# Reviewing a nanobody against a Rhizobiaceae plasmid stabilization protein

The nanobody covers a mostly helical face of a plasmid stabilization protein from Rhizobiaceae, where leucines and isoleucines lie among charged side chains. Every structure and binding outcome here is a computed prediction, with no measurement behind it.

Target sequence: MKTTVLPSARADILKQIGYLIDLGLNPVADRFLEAVRMAIDHVSNTPHAGAPRPMKNRRLLGLRTWSIGGFDEIKLYYLVTDDELVILRVLHGRRDIEGILEA

Starting binder: EVQLVESGGGLVQPGGSLTLSCAASGFIDLFYIAAWYRQAPGKKRELVAGISLTGKTKYMDSVKGRFTISRDNAKNSVYLQMNSLRAEDTAVYYCATKDPLLVRGDPWSGDDALWGQGTLVTVSS

Co-folded model of the target and the binder:
């Protein structure tokens, strides 16, 4: 299965890493990056493992979410098609993801 | 598409120094692992030094204390400062990068890396 990480998701991850580095928490930033990599690998191998996240926007039909291990407040948001897994965003859960993804 | 261009190779006497540079054109991926590998005639390509997005470094044992890898994200460039050069350092040096989010297995294996064309370093009397 082909996995695509959108520029928006990459920006989300970098923002969190930059925040941690700015606080002097480089080891935590390293763990976060590895945890994200592991989460992406997991959902790429088991696409339906993530919990369904119903959305009103039809372009987001089938959206799923997966928690980042060790960073429970941060979730991976992704879509699955027949041959492709697309990582849309990496955000704190409970944010207004409809507003964010429509922007 | 991303292209890697190495420069700074050449002929140098033992004990001398060289600085290798690797510039990425069109490489705007915020999450890359950058590394220098080398390949001497008749030998397998081997990791020389690597640097992660967060600045964590790795060096092969034979170059520790002599070589320094660094990166300048504003210039989208990676450098290898090579000091106290020895005849055994003679090789073609390659710049390589990987996507840290899609890496599988050992990030330093060279598998699935994007490679530059290489720059020759010759250390000879």
């Amino acid at each position: 299965m082909k996995t695509t990480v959108l520029p928006s998701a990459r920006a989300d991850i970098l923002k969190q890493i930059g925040y941690l580095i700015d606080l002097g928490l480089n080891p935590v930033a390293d763990r976060f990056l590895e945890a994200v990599r592991m989460a992406i690998d997991h959902v790429s191998n088991t696409p339906h493992a993530g919990a369904p996240r119903p959305m009103k926007n039809r372009r987001l039909l089938g959206l799923r979410t997966w928690s980042i291990g060790g960073f429970d407040e941060i979730k991976l948001y992704y879509l699955v098609t027949d041959d492709e897994l697309v990582i849309l965003r990496v955000l704190h859960g409970r944010r207004d993801i409809e507003g964010i993804l429509e922007a | 598409e991303v292209q890697l261009v190495e420069s700074g190779g050449g002929l140098v006497q033992p004990g001398g120094s060289l600085t290798l540079s690797c510039a990425a054109s069109g490489f705007i991926d915020l999450f890359y692992i950058a590394a220098w590998y080398r390949q001497a005639p008749g030998k397998k390509r081997e990791l020389v030094a690597g640097i992660s997005l967060t600045g964590k470094t790795k060096y092969m044992d034979s170059v520790k204390g002599r070589f320094t890898i660094s990166r300048d994200n504003a210039k989208n460039s990676v450098y290898l400062q090579m000091n106290s050069l020895r005849a055994e350092d003679t090789a073609v040096y390659y710049c390589a990068t990987k996507d840290p989010l899609l890496v599988r297995g050992d990030p330093w294996s060279g598998d699935d890396a994007l490679w530059g064309q290489g720059t020759l370093v010759t250390v000879s009397s």

Numbering is sequential along each chain, not by an antibody scheme, and residues are the binder's unless marked as the target's. Each mutant is made from, and compared with, the incumbent, the best design so far.

## T to Q at position 54, L to D at position 102

In CDR2, T54 rests against target I21 and A29 and hydrogen-bonds to target N26 and D30. In CDR3, L102 grazes target T3, V5, R10 and I40. The predicted loss is large, and the starting design stays. No reliable pose emerges, so contacts cannot explain the result.

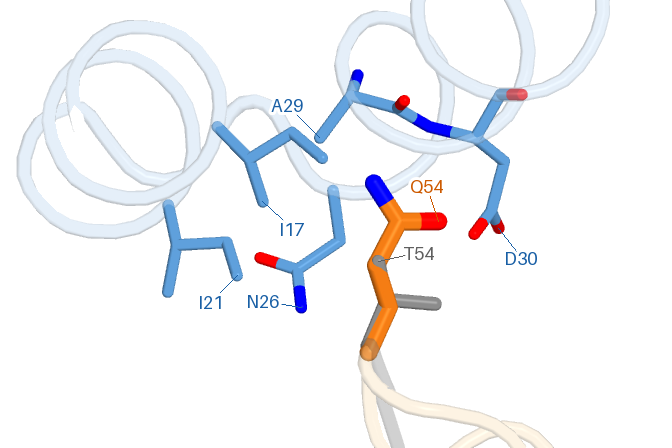
T to Q at position 54, overlaid on the earlier pose near target N26 and D30, with the old side chain gray, the new orange and target residues blue. Each close-up shows one of several predicted models, with close polar atoms joined by dashes; the description keeps to bonds found in a majority of the models.

## P to Y at position 100

P100 only brushes target L33 and R37. Predicted affinity increases, and this mutant becomes the incumbent. Y100 lies against target L33, E34 and R37 and hydrogen-bonds to that arginine. Its broad ring and polar tip probably suit this partly greasy, partly charged patch. Elsewhere, F31 reaches target L33 and R104 bonds to target N45, while T54 loses its packing against target D30.

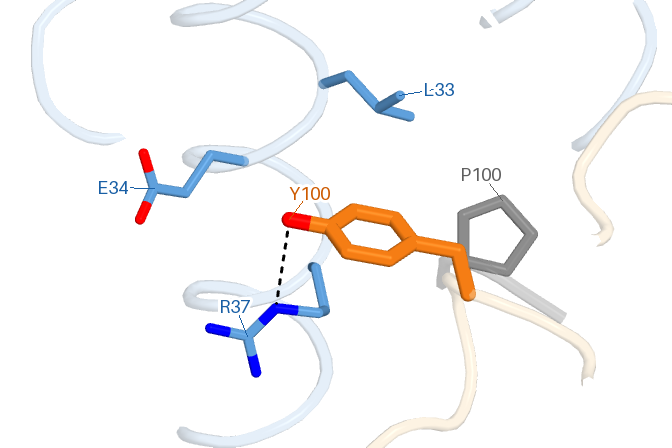
P to Y at position 100, with target L33, E34 and R37.

## F to G at position 31, Y to G at position 100

F31, in CDR1, covers target R10, I13, L14 and L33, while Y100 holds its new patch. The predicted effect is strongly negative. G31 scarcely reaches target R10, G100 has no lasting contact, and nearby CDR3 contacts loosen. Removing both rings likely leaves hydrophobic surface uncovered and the loops more flexible.

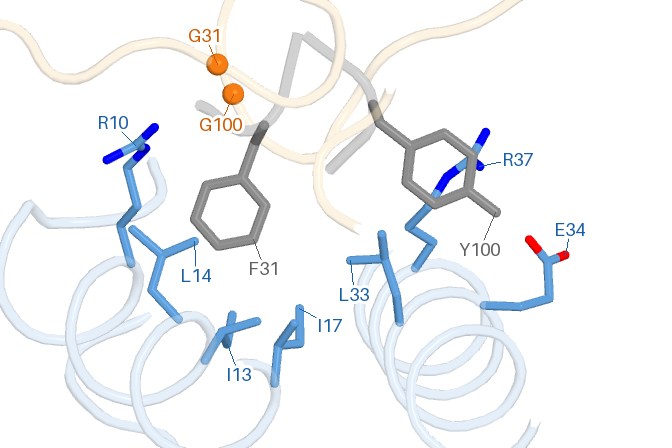
F to G at position 31 and Y to G at position 100, with target I13, L14, L33 and R37.

## D to E at position 99, Y to N at position 100

D99 forms a salt bridge with target R10, and Y100 spans target L33, E34 and R37. Predicted affinity decreases sharply, with no dependable pose. Glutamate keeps the charge but adds length, and asparagine lacks the ring, so either could be responsible.

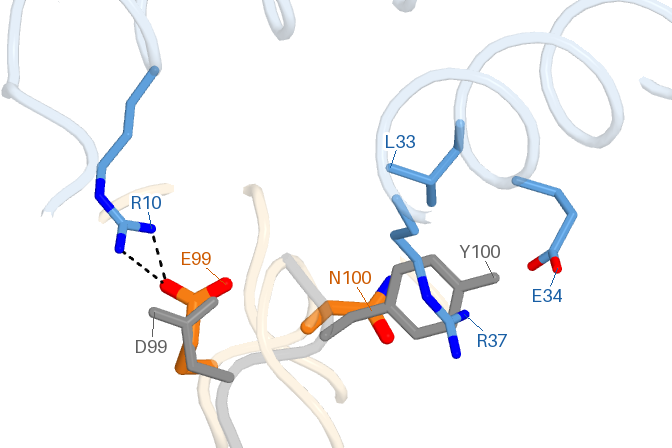
D to E at position 99 and Y to N at position 100, with target R10, L33 and R37.

## L to F at position 101, V to D at position 103

L101 nestles among target R10, I13 and I40. V103 touches target R37 and makes a backbone hydrogen bond with it. The pair is expected to hurt badly, and the binder cannot be placed with confidence. Phenylalanine may crowd the site, or aspartate may replace valine's packing poorly.

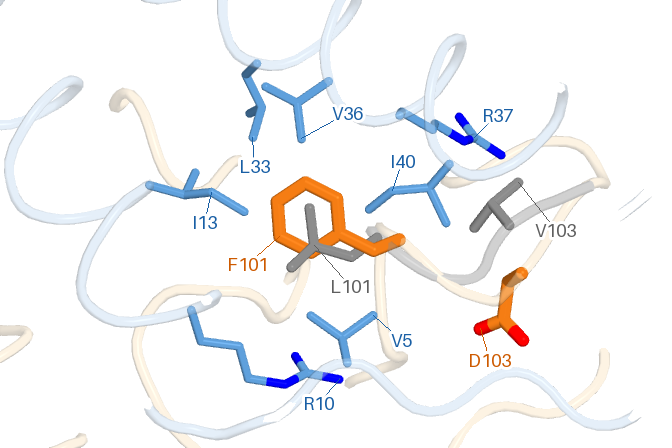
L to F at position 101 and V to D at position 103, with target I13, R37 and I40.

## L to D at position 102

L102 leans on target T3. This substitution alone brings a predicted loss. D102 merely skims target T3 and R10, and R104 loses its bond to target N45. Nonpolar packing seems more useful here than a negative charge, even near an arginine.

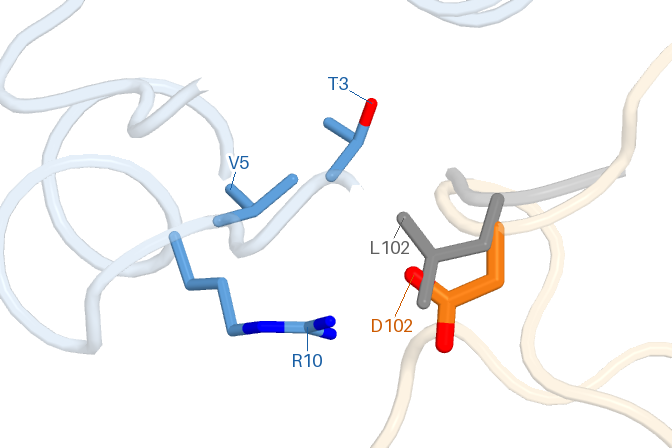
L to D at position 102, with target T3, V5 and R10.

## L to V at position 101, R to N at position 104

L101 contacts target R10, I13 and I40, while R104 forms a salt bridge with target D41 and bonds to target N45. A large predicted loss follows, and the pose is uncertain. Valine's shorter reach or the missing positive charge could contribute.

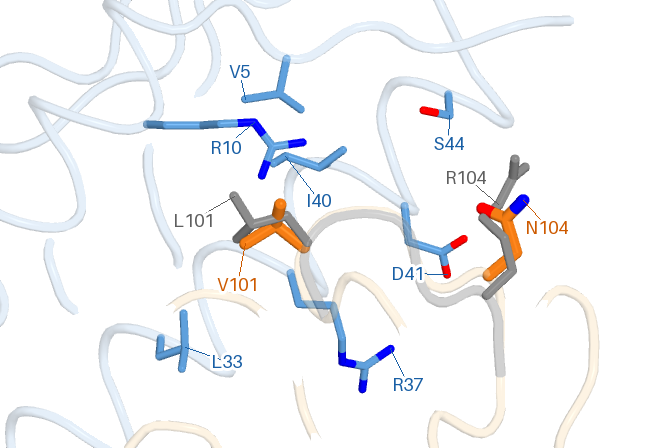
L to V at position 101 and R to N at position 104, with target R10, I40 and D41.

## I to L at position 28, L to V at position 53

I28 makes no persistent target contact, and L53 sits against target L33. The predicted effect is positive, so both substitutions carry forward. L28 still lacks a steady partner and V53 still meets target L33, leaving the gain unexplained by contacts.

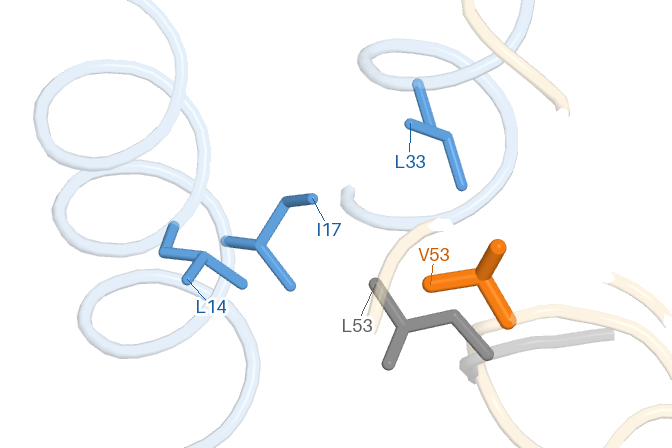
L to V at position 53, with target L14, I17 and L33.

## Y to S at position 100, V to T at position 103

Both original residues press on target R37, and Y100 also covers target L33 and E34. Predicted affinity decreases steeply. S100 hardly reaches the helix, and T103 keeps the backbone hydrogen bond but loses the packing. Small hydroxyl side chains apparently cannot replace the lost contact area.

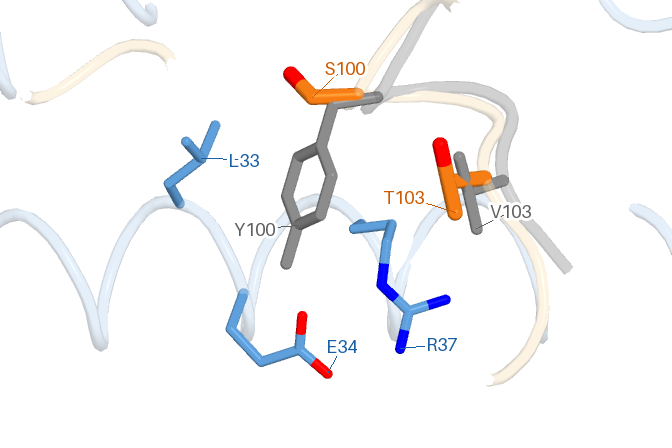
Y to S at position 100 and V to T at position 103, with target L33, E34 and R37.

## Y to Q at position 100, V to E at position 103

Y100 and V103 again start out against target R37. The result is a large predicted loss. Q100 packs only against target L33, E103 retains just the backbone bond, and L30 leaves target L14. No salt bridge appears, suggesting that target R37 serves better here as a packing surface than as a charge partner.

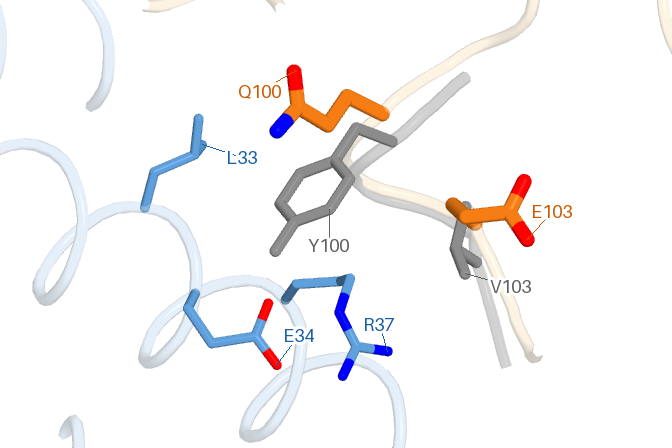
Y to Q at position 100 and V to E at position 103, with target L33, E34 and R37.

## Y to W at position 100, L to Q at position 102

Y100 hydrogen-bonds to target R37 within its patch, and L102 touches target T3. Together the substitutions are expected to hurt. W100 covers the same three residues but bonds instead to the backbone of target L33. Q102 trades packing for a bond to the backbone of target T3, and R104 releases target N45. The new hydrogen bonds apparently do not repay what is lost.

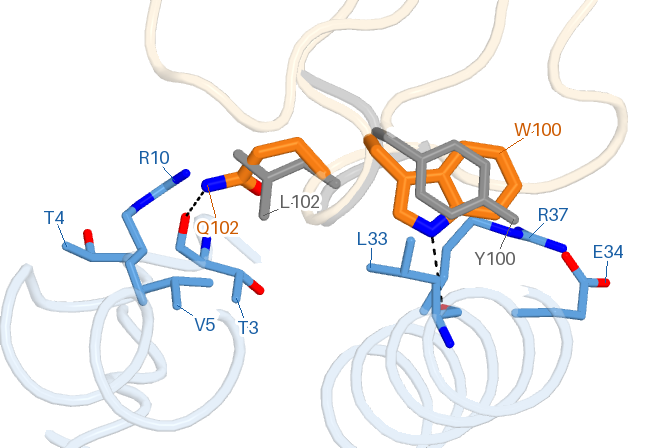
Y to W at position 100 and L to Q at position 102, with target T3, L33 and R37.

## D to Y at position 99, L to I at position 102

D99 pairs with target R10, and L102 rests on target T3. The predicted effect is strongly negative, and no trustworthy pose results. Losing the salt bridge is a plausible cause, although isoleucine's share is unknown.

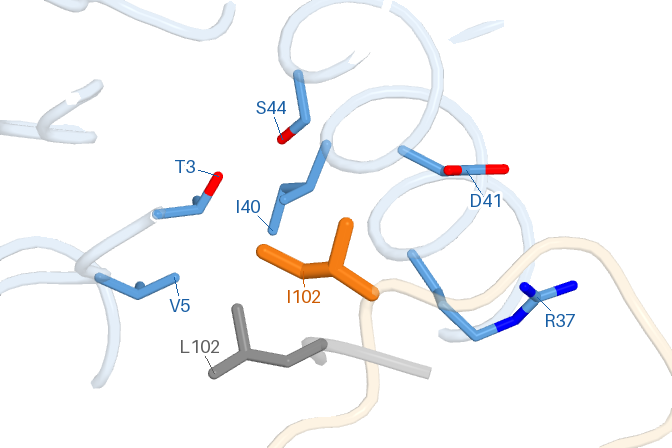
L to I at position 102, overlaid on the earlier pose with target T3, V5 and I40.

## F to L at position 31, S to L at position 52

F31 touches target R10, I13, L14 and L33, whereas S52 has no stable partner. A predicted gain makes this mutant the incumbent. L31 keeps the first three contacts, and L52 takes up target L33 as V53 leaves it. T54 adds packing against target A29 and L33, and K56 against target D30. A closer fit of CDR2 may explain the gain, but neither substitution is tested alone.

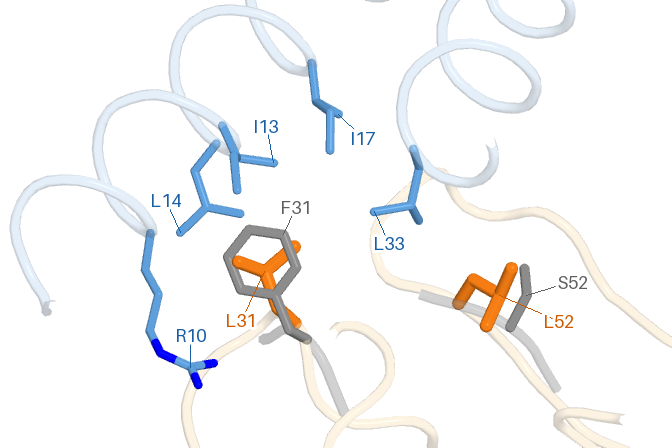
F to L at position 31 and S to L at position 52, with target I13, L14 and L33.

## D to K at position 29, Y to L at position 32

D29 and Y32 each just graze target R10. Predicted affinity decreases. K29 finds no steady contact, and L32 reaches target L14 while L31 loses its packing against target R10, I13 and L14. That disruption of CDR1 probably outweighs new hydrogen bonds from T54 to target N26 and from Y100 to target E34.

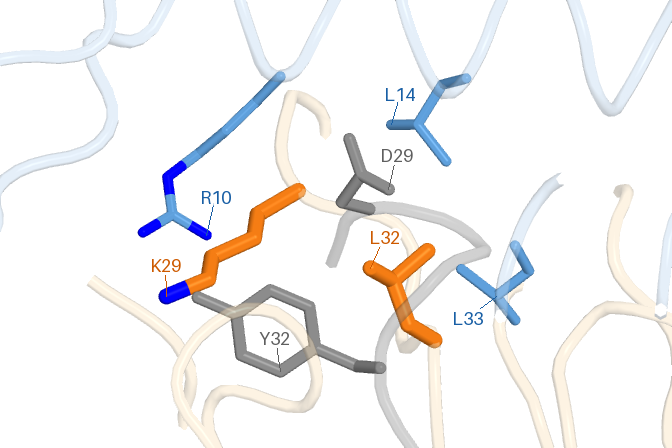
D to K at position 29 and Y to L at position 32, with the old binder overlaid on the new pose near target R10 and L14.

## K to S at position 56, R to K at position 104

K56 lies against target D30, and R104 engages target D41 and N45. Predicted affinity is essentially unchanged, so the incumbent stays. S56 hydrogen-bonds to target D30, while K104 has only glancing contact with the arginine's former partners. Either the effects offset each other or those contacts matter little.

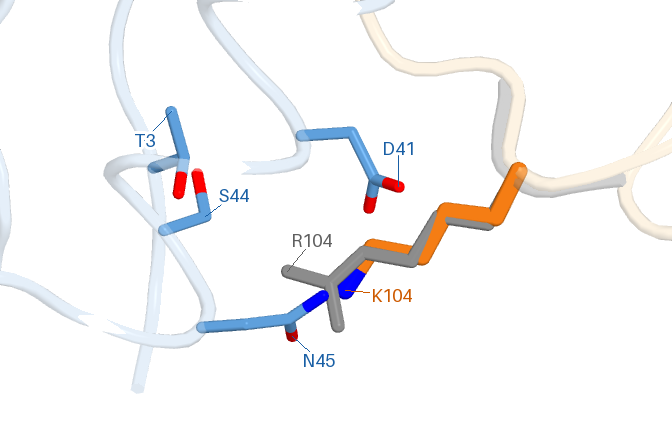
R to K at position 104, with target D41 and N45.

## K to N at position 56, L to W at position 101

K56 meets target D30, and L101 fits among target V5, R10, I13 and I40. This pair is expected to hurt greatly. N56 keeps its contact, and W101 leaves target V5 while adding target L33, V36 and R37. Y32 and V53 gain packing, but L30 loses target L14 and L31 loses target R10 and I13. The bulky indole may push CDR1 out of place.

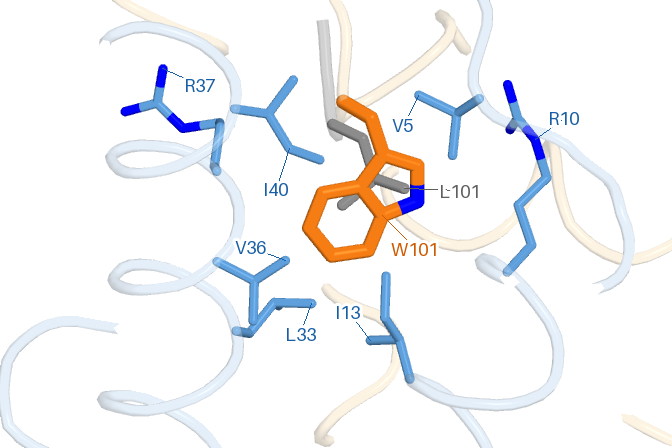
L to W at position 101, with target I13, L33, V36 and I40.

## The final design and what the target wants

The best design combines I to L at position 28, F to L at position 31, S to L at position 52, L to V at position 53 and P to Y at position 100. Its predicted gain over the start is large, and its interface is confidently modelled.

Final binder: EVQLVESGGGLVQPGGSLTLSCAASGFLDLLYIAAWYRQAPGKKRELVAGILVTGKTKYMDSVKGRFTISRDNAKNSVYLQMNSLRAEDTAVYYCATKDYLLVRGDPWSGDDALWGQGTLVTVSS

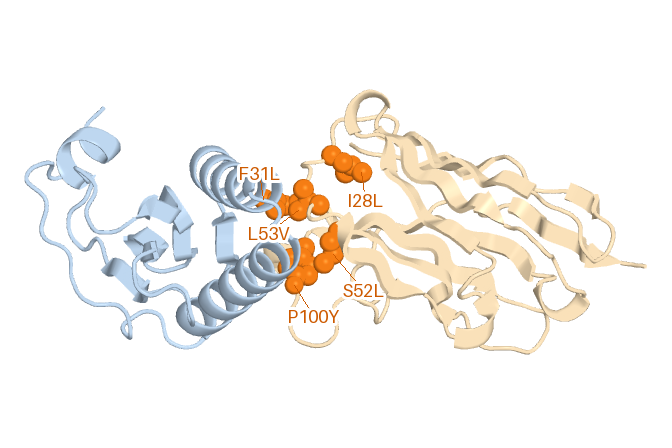
The whole final complex, with the target pale blue, the binder pale orange and side chains that differ from the start as orange spheres.

The predictions favor medium-sized hydrophobic side chains on the helices: L30 and L31 at target L14, L52 at target L33, and L101 between target I13 and I40. They favor tyrosine at position 100, the only gain traced to a single substitution, with V103 beside it on target R37 and L102 on target T3. Polar contacts complete the modelled interface: D99 with target R10, T54 with target D30, and R104 with target D41 and N45. Positions 56 and 104 tolerate serine and lysine together.

The predictions disfavor aspartate at position 102. They also disfavor mutants with small or nonaromatic polar residues at 100, larger or smaller residues at 101, polar or acidic residues at 103, or replacements for D99, although each of these warnings rests on paired substitutions.